# Nanobody mutations at the interface with an anti-sigma factor antagonist

The target was an anti-sigma factor antagonist from Gammaproteobacteria.

Target sequence: MAISREEKNDGKSVVIHVNGQFDFSVVQEFRDAYTDCQGKEIVVDFRGTEYIDSAGLGMLLNMQSFLNKKEGDIRLINTMPQIKRVLVIARFEKKFIIE

Starting nanobody, numbered sequentially along the chain: EVQLVESGGGLVQAGGSLRLFCAASGFTSDILLIAWLRQAPGKRREWVAYILVFGYTDYADSVRDRFTISRDNAKNTVSLQMNSLKPEDTAIYFCAAVTPGNVAGVYDEEDYQHWGQGTQVTVSS

Backbone model:
């Protein structure tokens, strides 16, 4: 599946795994992965992510807003160099922790 | 397939104002940012400002506080309001775009994949 999730810490943390293209084609699948996560820690794992575009950037911002998360509350991990470059150019290091 | 068309250039006195427009068409959903670059006679194109698809903006130090880049999502246009113009601002102004698939940077002319034809701005003293 392009988007999957796993719960950790007795359901208090959610890791969302993104595989393949993080673009408009997965908007609903990504939204479905986080809509019940209010109050939980959120990590987005980009290990399998090959591509991200402006829709993908928007999905991250929409998630942050929907969950009422503040800057630094959401971690974006395992970004390949090209994905990290897009995130840094978009200034997402000011809004997210990029590891 | 992305097309960019600039307008709004012209002749203006030093201290005056001018507003440039960039109309984007084609498959614009792939655009990460739109920027203005300018080319003075005998020089390379230099970055002036950009606006990200989500509204974040940045400016070259030489124009910060005088120029404002903004976006009208309904009309798919980007504008550059230029105030307190100086003769040193005389240049051809280009609208340019970056797509995510080939991002190397945003500050050099080589970083941009899509270009308009340019609009002349001349500031007389």
């Amino acid at each position: 599946m392009a988007i999957s999730r796993e719960e950790k810490n007795d359901g208090k943390s959610v890791v969302i795994h993104v595989n393949g293209q993080f673009d408009f084609s997965v908007v609903q699948e990504f939204r479905d992965a986080y809509t019940d996560c209010q109050g939980k820690e959120i990590v987005v794992d980009f290990r399998g992510t090959e591509y991200i575009d402006s829709a993908g950037l928007g999905m991250l911002l929409n998630m942050q807003s929907f969950l009422n998360k503040k800057e630094g509350d959401i971690r974006l991990i395992n970004t390949m160099p090209q994905i990290k470059r897009v995130l840094v150019i978009a200034r997402f290091e000011k809004k997210f922790i990029i590891e | 397939e992305v097309q960019l068309v600039e307008s709004g250039g012209g002749l203006v006195q030093a201290g005056g104002s001018l507003r440039l427009f960039c109309a984007a068409s084609g498959f614009t959903s792939d655009i990460l940012l739109i920027a203005w670059l300018r080319q003075a006679p005998g020089k390379r194109r230099e970055w002036v400002a950009y606006i990200l698809v989500f509204g974040y903006t940045d400016y070259a130090d030489s124009v910060r506080d005088r120029f404002t880049i903004s976006r009208d999502n309904a009309k798919n246009t980007v504008s550059l309001q230029m105030n307190s113009l100086k003769p040193e601002d005389t240049a051809i102004y280009f609208c340019a775009a970056v797509t995510p698939g080939n991002v190397a940077g945003v500050y050099d002319e080589e970083d941009y994949q899509h270009w308009g034809q340019g609009t002349q701005v001349t500031v007389s003293s």

All structures and binding changes described here were predicted by computation, not observed in experiments.

## 1. N102→L

The mutation N102→L, in the binder's CDR3, decreased predicted affinity. It exchanged a polar amide for a hydrophobic side chain of similar size. Neither this variant nor the starting design could be placed reliably on the target, so no contact explained the loss. The starting design remained the template, the best design so far and the basis for each new variant.

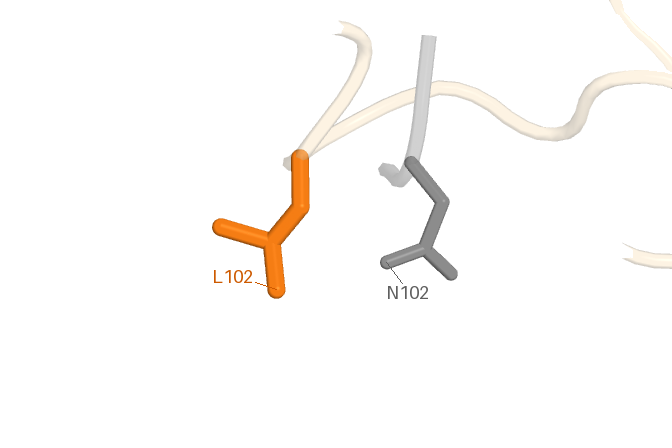
Binder mutation N102→L, with the old side chain in gray and the new in orange; target residues, otherwise blue, are too distant to be drawn. In every panel, a dashed line is a polar contact in that particular model; the text counts only contacts that most of the models share.

## 2. F54→T

In CDR2, F54→T gave a predicted loss. Threonine offered much less nonpolar surface than the phenyl ring, but with the binding mode uncertain in both designs, this was only a possible cause.

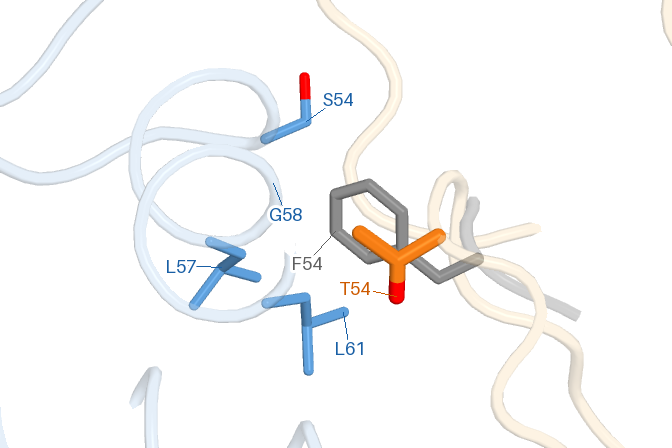
Binder mutation F54→T with target residues S54, L57, G58 and L61.

## 3. F54→D

Predicted affinity also decreased with F54→D, which put a short, charged group in place of the ring. No dependable pose emerged, although the two results together suggested a preference for a large hydrophobic residue here.

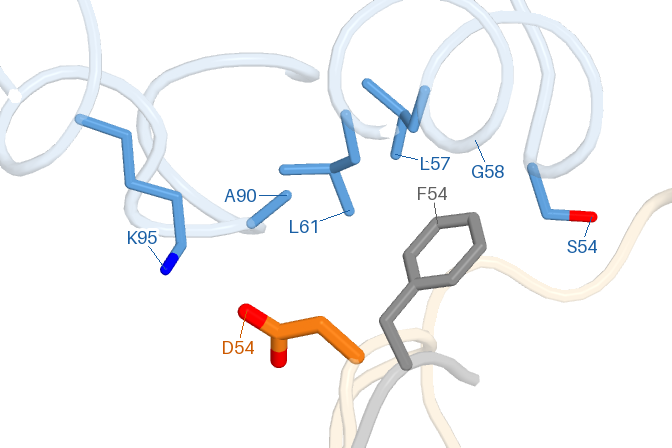
Binder mutation F54→D with target residues S54, L57, G58, L61, A90 and K95.

## 4. L52→D

The CDR2 mutation L52→D lowered predicted affinity. A carboxylate is costly to bury where a leucine once sat, but the placement of the binder was too doubtful to show whether that happened.

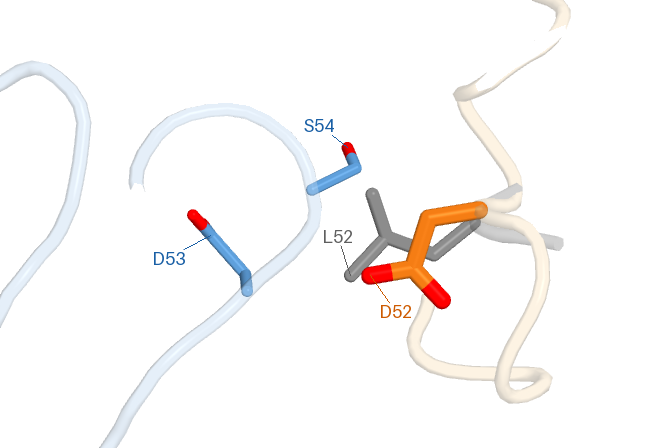
Binder mutation L52→D with target residues D53 and S54, the old binder superimposed on the new pose.

## 5. Y50→F

A predicted loss followed Y50→F in CDR2. Because the ring was retained, the result pointed to a role for the tyrosine hydroxyl, though the uncertain structures identified no partner for it.

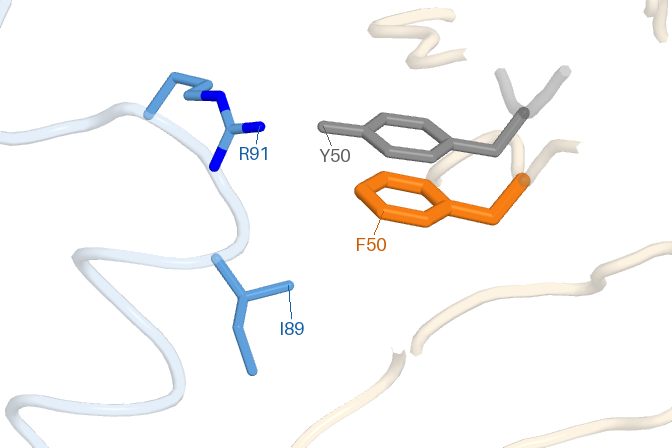
Binder mutation Y50→F with target residues I89 and R91.

## 6. F54→N

With F54→N in CDR2, predicted affinity decreased, and the pose stayed unresolved. Neutral asparagine had now joined threonine and aspartate as a poorer substitute, implying that the common problem was removal of the ring rather than charge alone.

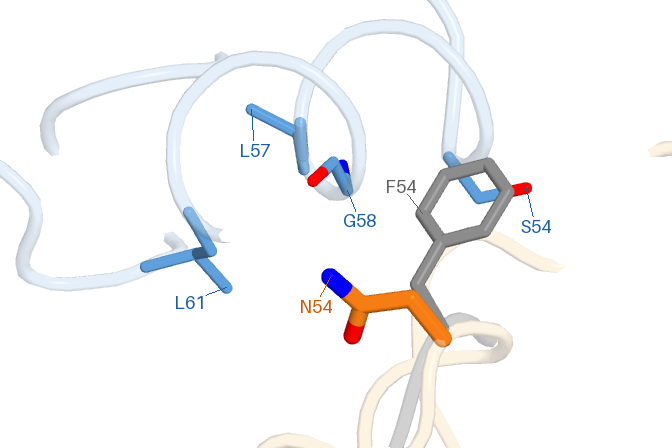
Binder mutation F54→N with target residues S54, L57, G58 and L61, the old binder superimposed on the new pose.

## 7. L33→R

In CDR1, L33→R produced a predicted loss. A long, positive side chain might have disturbed either the binder's own packing or its approach to the target; without a trustworthy complex, these could not be distinguished.

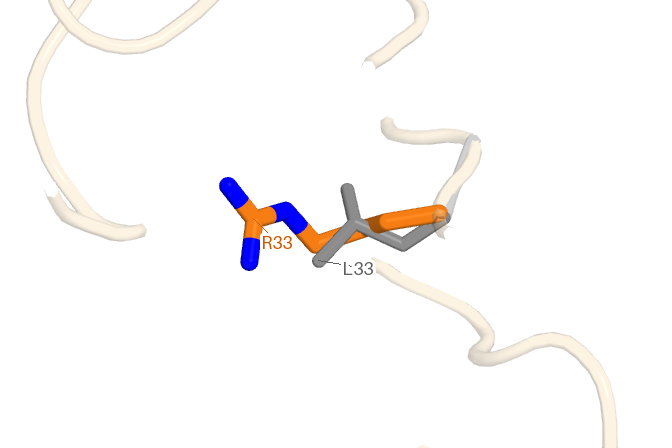
Binder mutation L33→R, the old binder superimposed on the new pose, with no target residue near enough to draw.

## 8. V103→F

The variant carrying V103→F in CDR3 had lower predicted affinity than the template. Extra hydrophobic bulk was thus no help here, although no reliable contacts were available to show why.

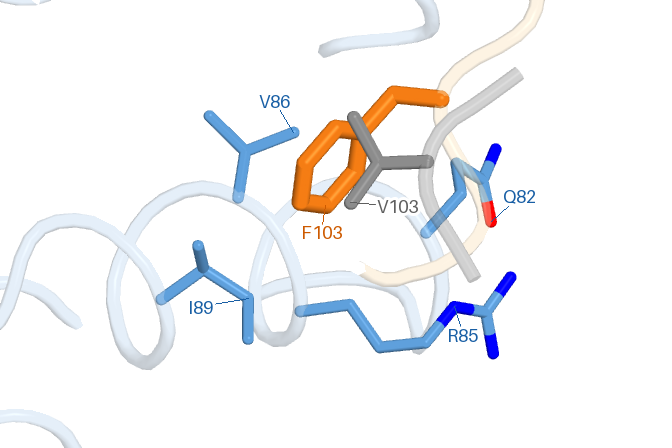
Binder mutation V103→F with target residues Q82, R85, V86 and I89.

## 9. Y56→W

Predicted affinity was essentially unchanged by Y56→W in CDR2. One aromatic residue served about as well as the other, and neither gave a well-defined binding mode. The template kept its tyrosine.

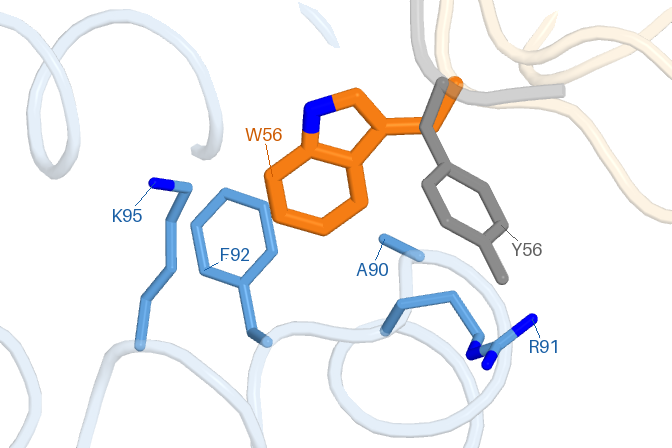
Binder mutation Y56→W with target residues A90, R91, F92 and K95.

## 10. N102→G

The CDR3 mutation N102→G led to a predicted loss. Since both glycine and leucine fared worse than asparagine, the amide may have helped shape the loop, an inference the uncertain poses could not confirm.

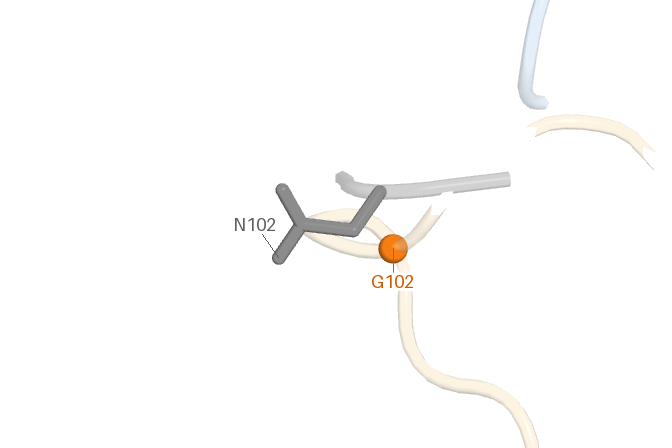
Binder mutation N102→G, the old binder superimposed on the new pose, with no target residue near enough to draw.

## 11. V103→L

Predicted affinity fell with V103→L in CDR3. Leucine preserved the hydrophobic character but added a carbon and moved the branch away from the backbone. Shape therefore seemed to matter, though the interface remained undefined.

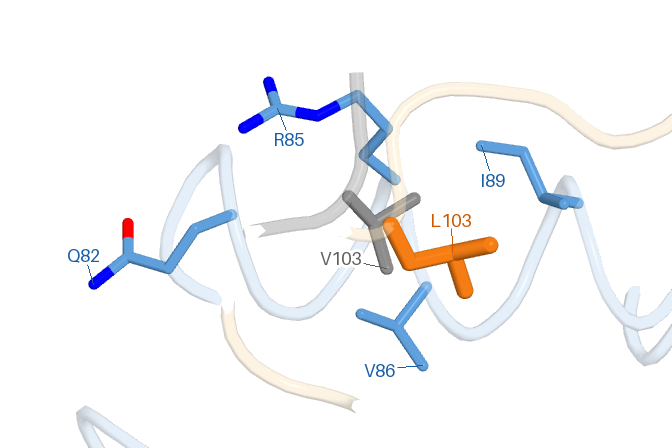
Binder mutation V103→L with target residues Q82, R85, V86 and I89.

## 12. V103→N

At the same position, V103→N gave a predicted loss, again without a credible pose. Valine had outperformed aromatic, longer aliphatic and polar replacements, consistent with a need for a compact nonpolar residue. The starting design was still the template.

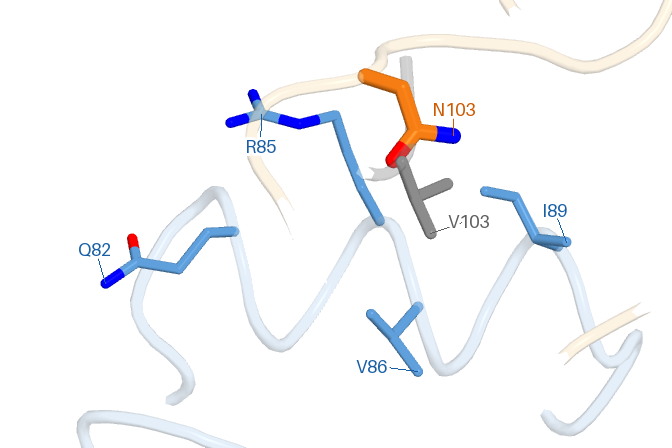
Binder mutation V103→N with target residues Q82, R85, V86 and I89.

## 13. P100→F

The CDR3 mutation P100→F increased predicted affinity greatly, and the binder now adopted a well-defined pose. Its F100 lay against target loop residues Y51, I52 and D53 and helical residues S54, L57 and V86, while its backbone formed a hydrogen bond to target Q82.

The ring probably anchored CDR3 by filling a partly hydrophobic site where loop and helices met. Removing proline also relaxed a constraint on the backbone, and this variant could not separate the two effects. It became the template.

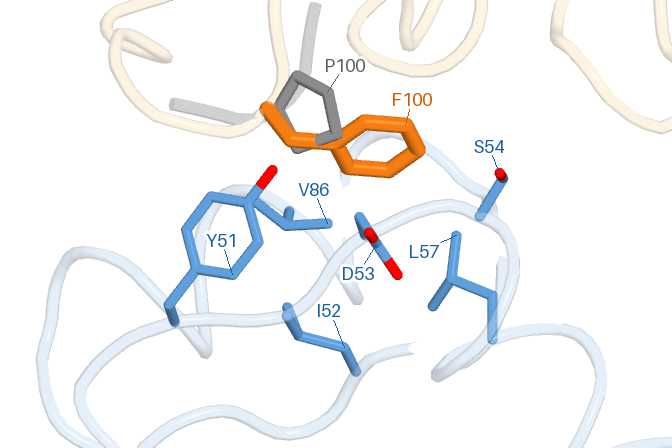
Binder mutation P100→F with target residues Y51, I52, D53, S54, L57 and V86.

## 14. L52→I

In CDR2, L52→I left predicted affinity about the same. Leucine had touched target I89 and A90, whereas isoleucine reached only A90, and a hydrogen bond between binder Y56 and target R91 also disappeared. These contacts apparently contributed little or were compensated. Alongside the earlier loss with aspartate, the result suggested that hydrophobicity mattered more here than exact branching. The template retained L52.

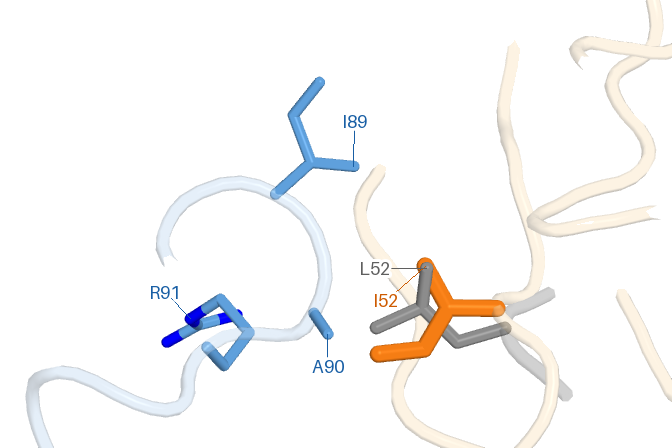
Binder mutation L52→I with target residues I89, A90 and R91.

## 15. Y56→D

A predicted gain followed Y56→D in CDR2. Tyrosine had both rested against target R91 and hydrogen-bonded to it; aspartate kept the contact without the bond. Two other binder residues now engaged the same arginine, Y50 through a hydrogen bond and L52 through packing.

The shorter side chain plausibly let R91 settle more closely against CDR2. Its negative charge may also have complemented the arginine, although no salt bridge was identified. D56 joined F100 in the template.

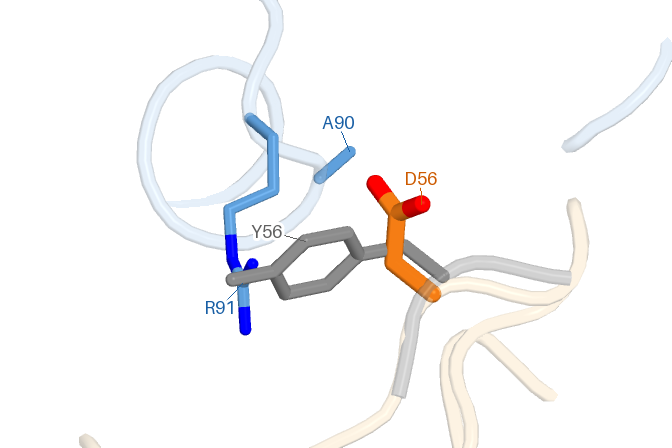
Binder mutation Y56→D with target residues A90 and R91.

## 16. D56→W

With D56→W in CDR2, predicted affinity decreased sharply. Tryptophan still touched target R91, but binder L52 no longer did. The indole may have displaced the arginine while also removing a favorable charge. This agreed with the earlier tie between tryptophan and tyrosine, since both are bulky and neutral and both ranked below aspartate. D56 was kept.

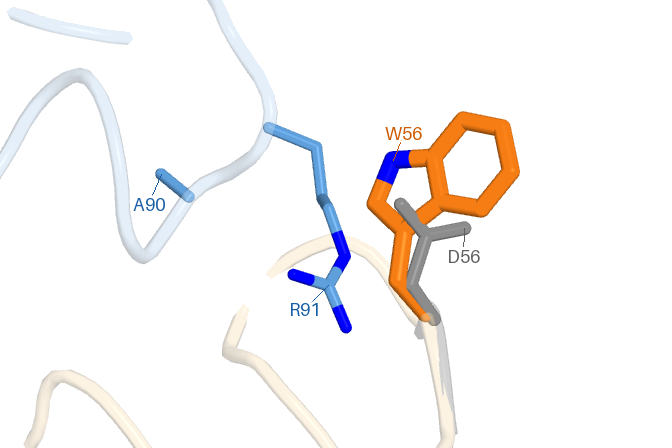
Binder mutation D56→W with target residues A90 and R91.

## 17. G101→R

In CDR3, G101→R increased predicted affinity. Glycine had made a backbone hydrogen bond to target Q82; arginine gave this up and lay against target Y51 instead. Arginine's long chain and flat guanidinium group suit an aromatic partner, and this packing, perhaps with a less flexible loop, appeared to outweigh the lost bond. R101 was carried into the template.

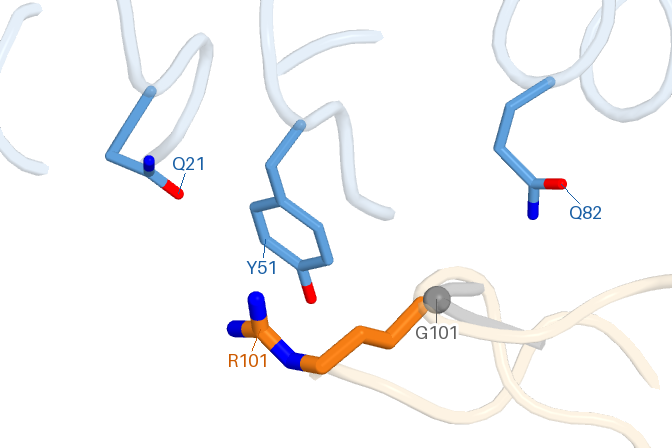
Binder mutation G101→R with target residues Q21, Y51 and Q82.

## 18. F54→D

Made in the current template, the CDR2 mutation F54→D caused a large predicted loss. Phenylalanine had nestled against target L57, L61 and F92, whereas aspartate maintained no persistent contact with the target. A short carboxylate was presumably unable to cover this hydrophobic patch, a reading that also fitted the threonine, aspartate and asparagine variants of the starting design. The template kept F54.

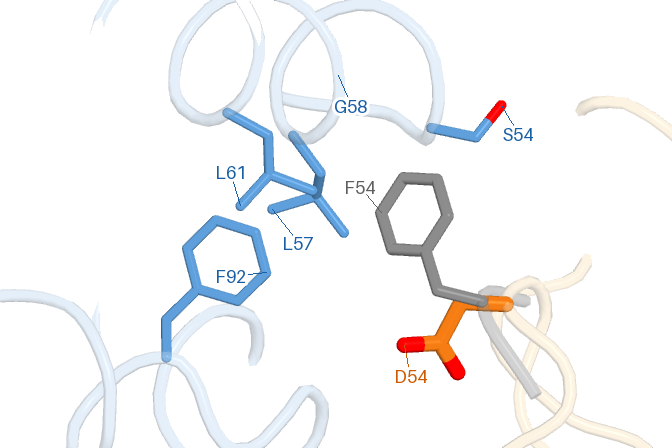
Binder mutation F54→D with target residues S54, L57, G58, L61 and F92.

## The best design and the preferences of the target

The best design combined Y56→D, P100→F and G101→R. It had a confidently modelled interface and far higher predicted affinity than the starting nanobody.

Final sequence: EVQLVESGGGLVQAGGSLRLFCAASGFTSDILLIAWLRQAPGKRREWVAYILVFGDTDYADSVRDRFTISRDNAKNTVSLQMNSLKPEDTAIYFCAAVTFRNVAGVYDEEDYQHWGQGTQVTVSS

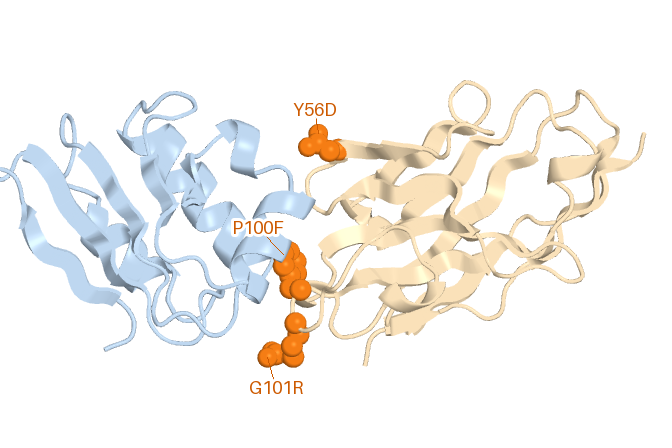
The final complex, with the target in pale blue, the binder in pale orange and the side chains that differ from the start as orange spheres.

The predictions favored a binder with two aromatic anchors. Binder F100 bridged the target's Y51–D53 loop and the neighboring helices, and binder F54 covered the patch formed by target L57, L61 and F92. Beside the first anchor, arginine at binder position 101 was preferred to glycine and shared target Y51 with binder D30.

Around target R91, the favored binder residues were a small acidic side chain at 56, a hydrogen-bonding tyrosine at 50 and leucine or isoleucine at 52. Compact valine was preferred at 103, where in the final complex it lay against target R85 and V86 and formed a backbone hydrogen bond to R85. Several other contacts went untested: binder L32 and V106 touched target I89, and the backbones of binder S29 and T57 hydrogen-bonded to target S54 and R91, respectively.

In the binder, the predictions argued most strongly against proline at 100, aspartate at 54 and tryptophan in place of aspartate at 56. They also disfavored other small polar residues at 54, aspartate at 52, removal of the hydroxyl at 50, larger or polar residues at 103, and the replacements tried at L33 and N102, neither of which contacted the target in the final complex. These latter preferences were less secure, because they came from variants without a reliable pose.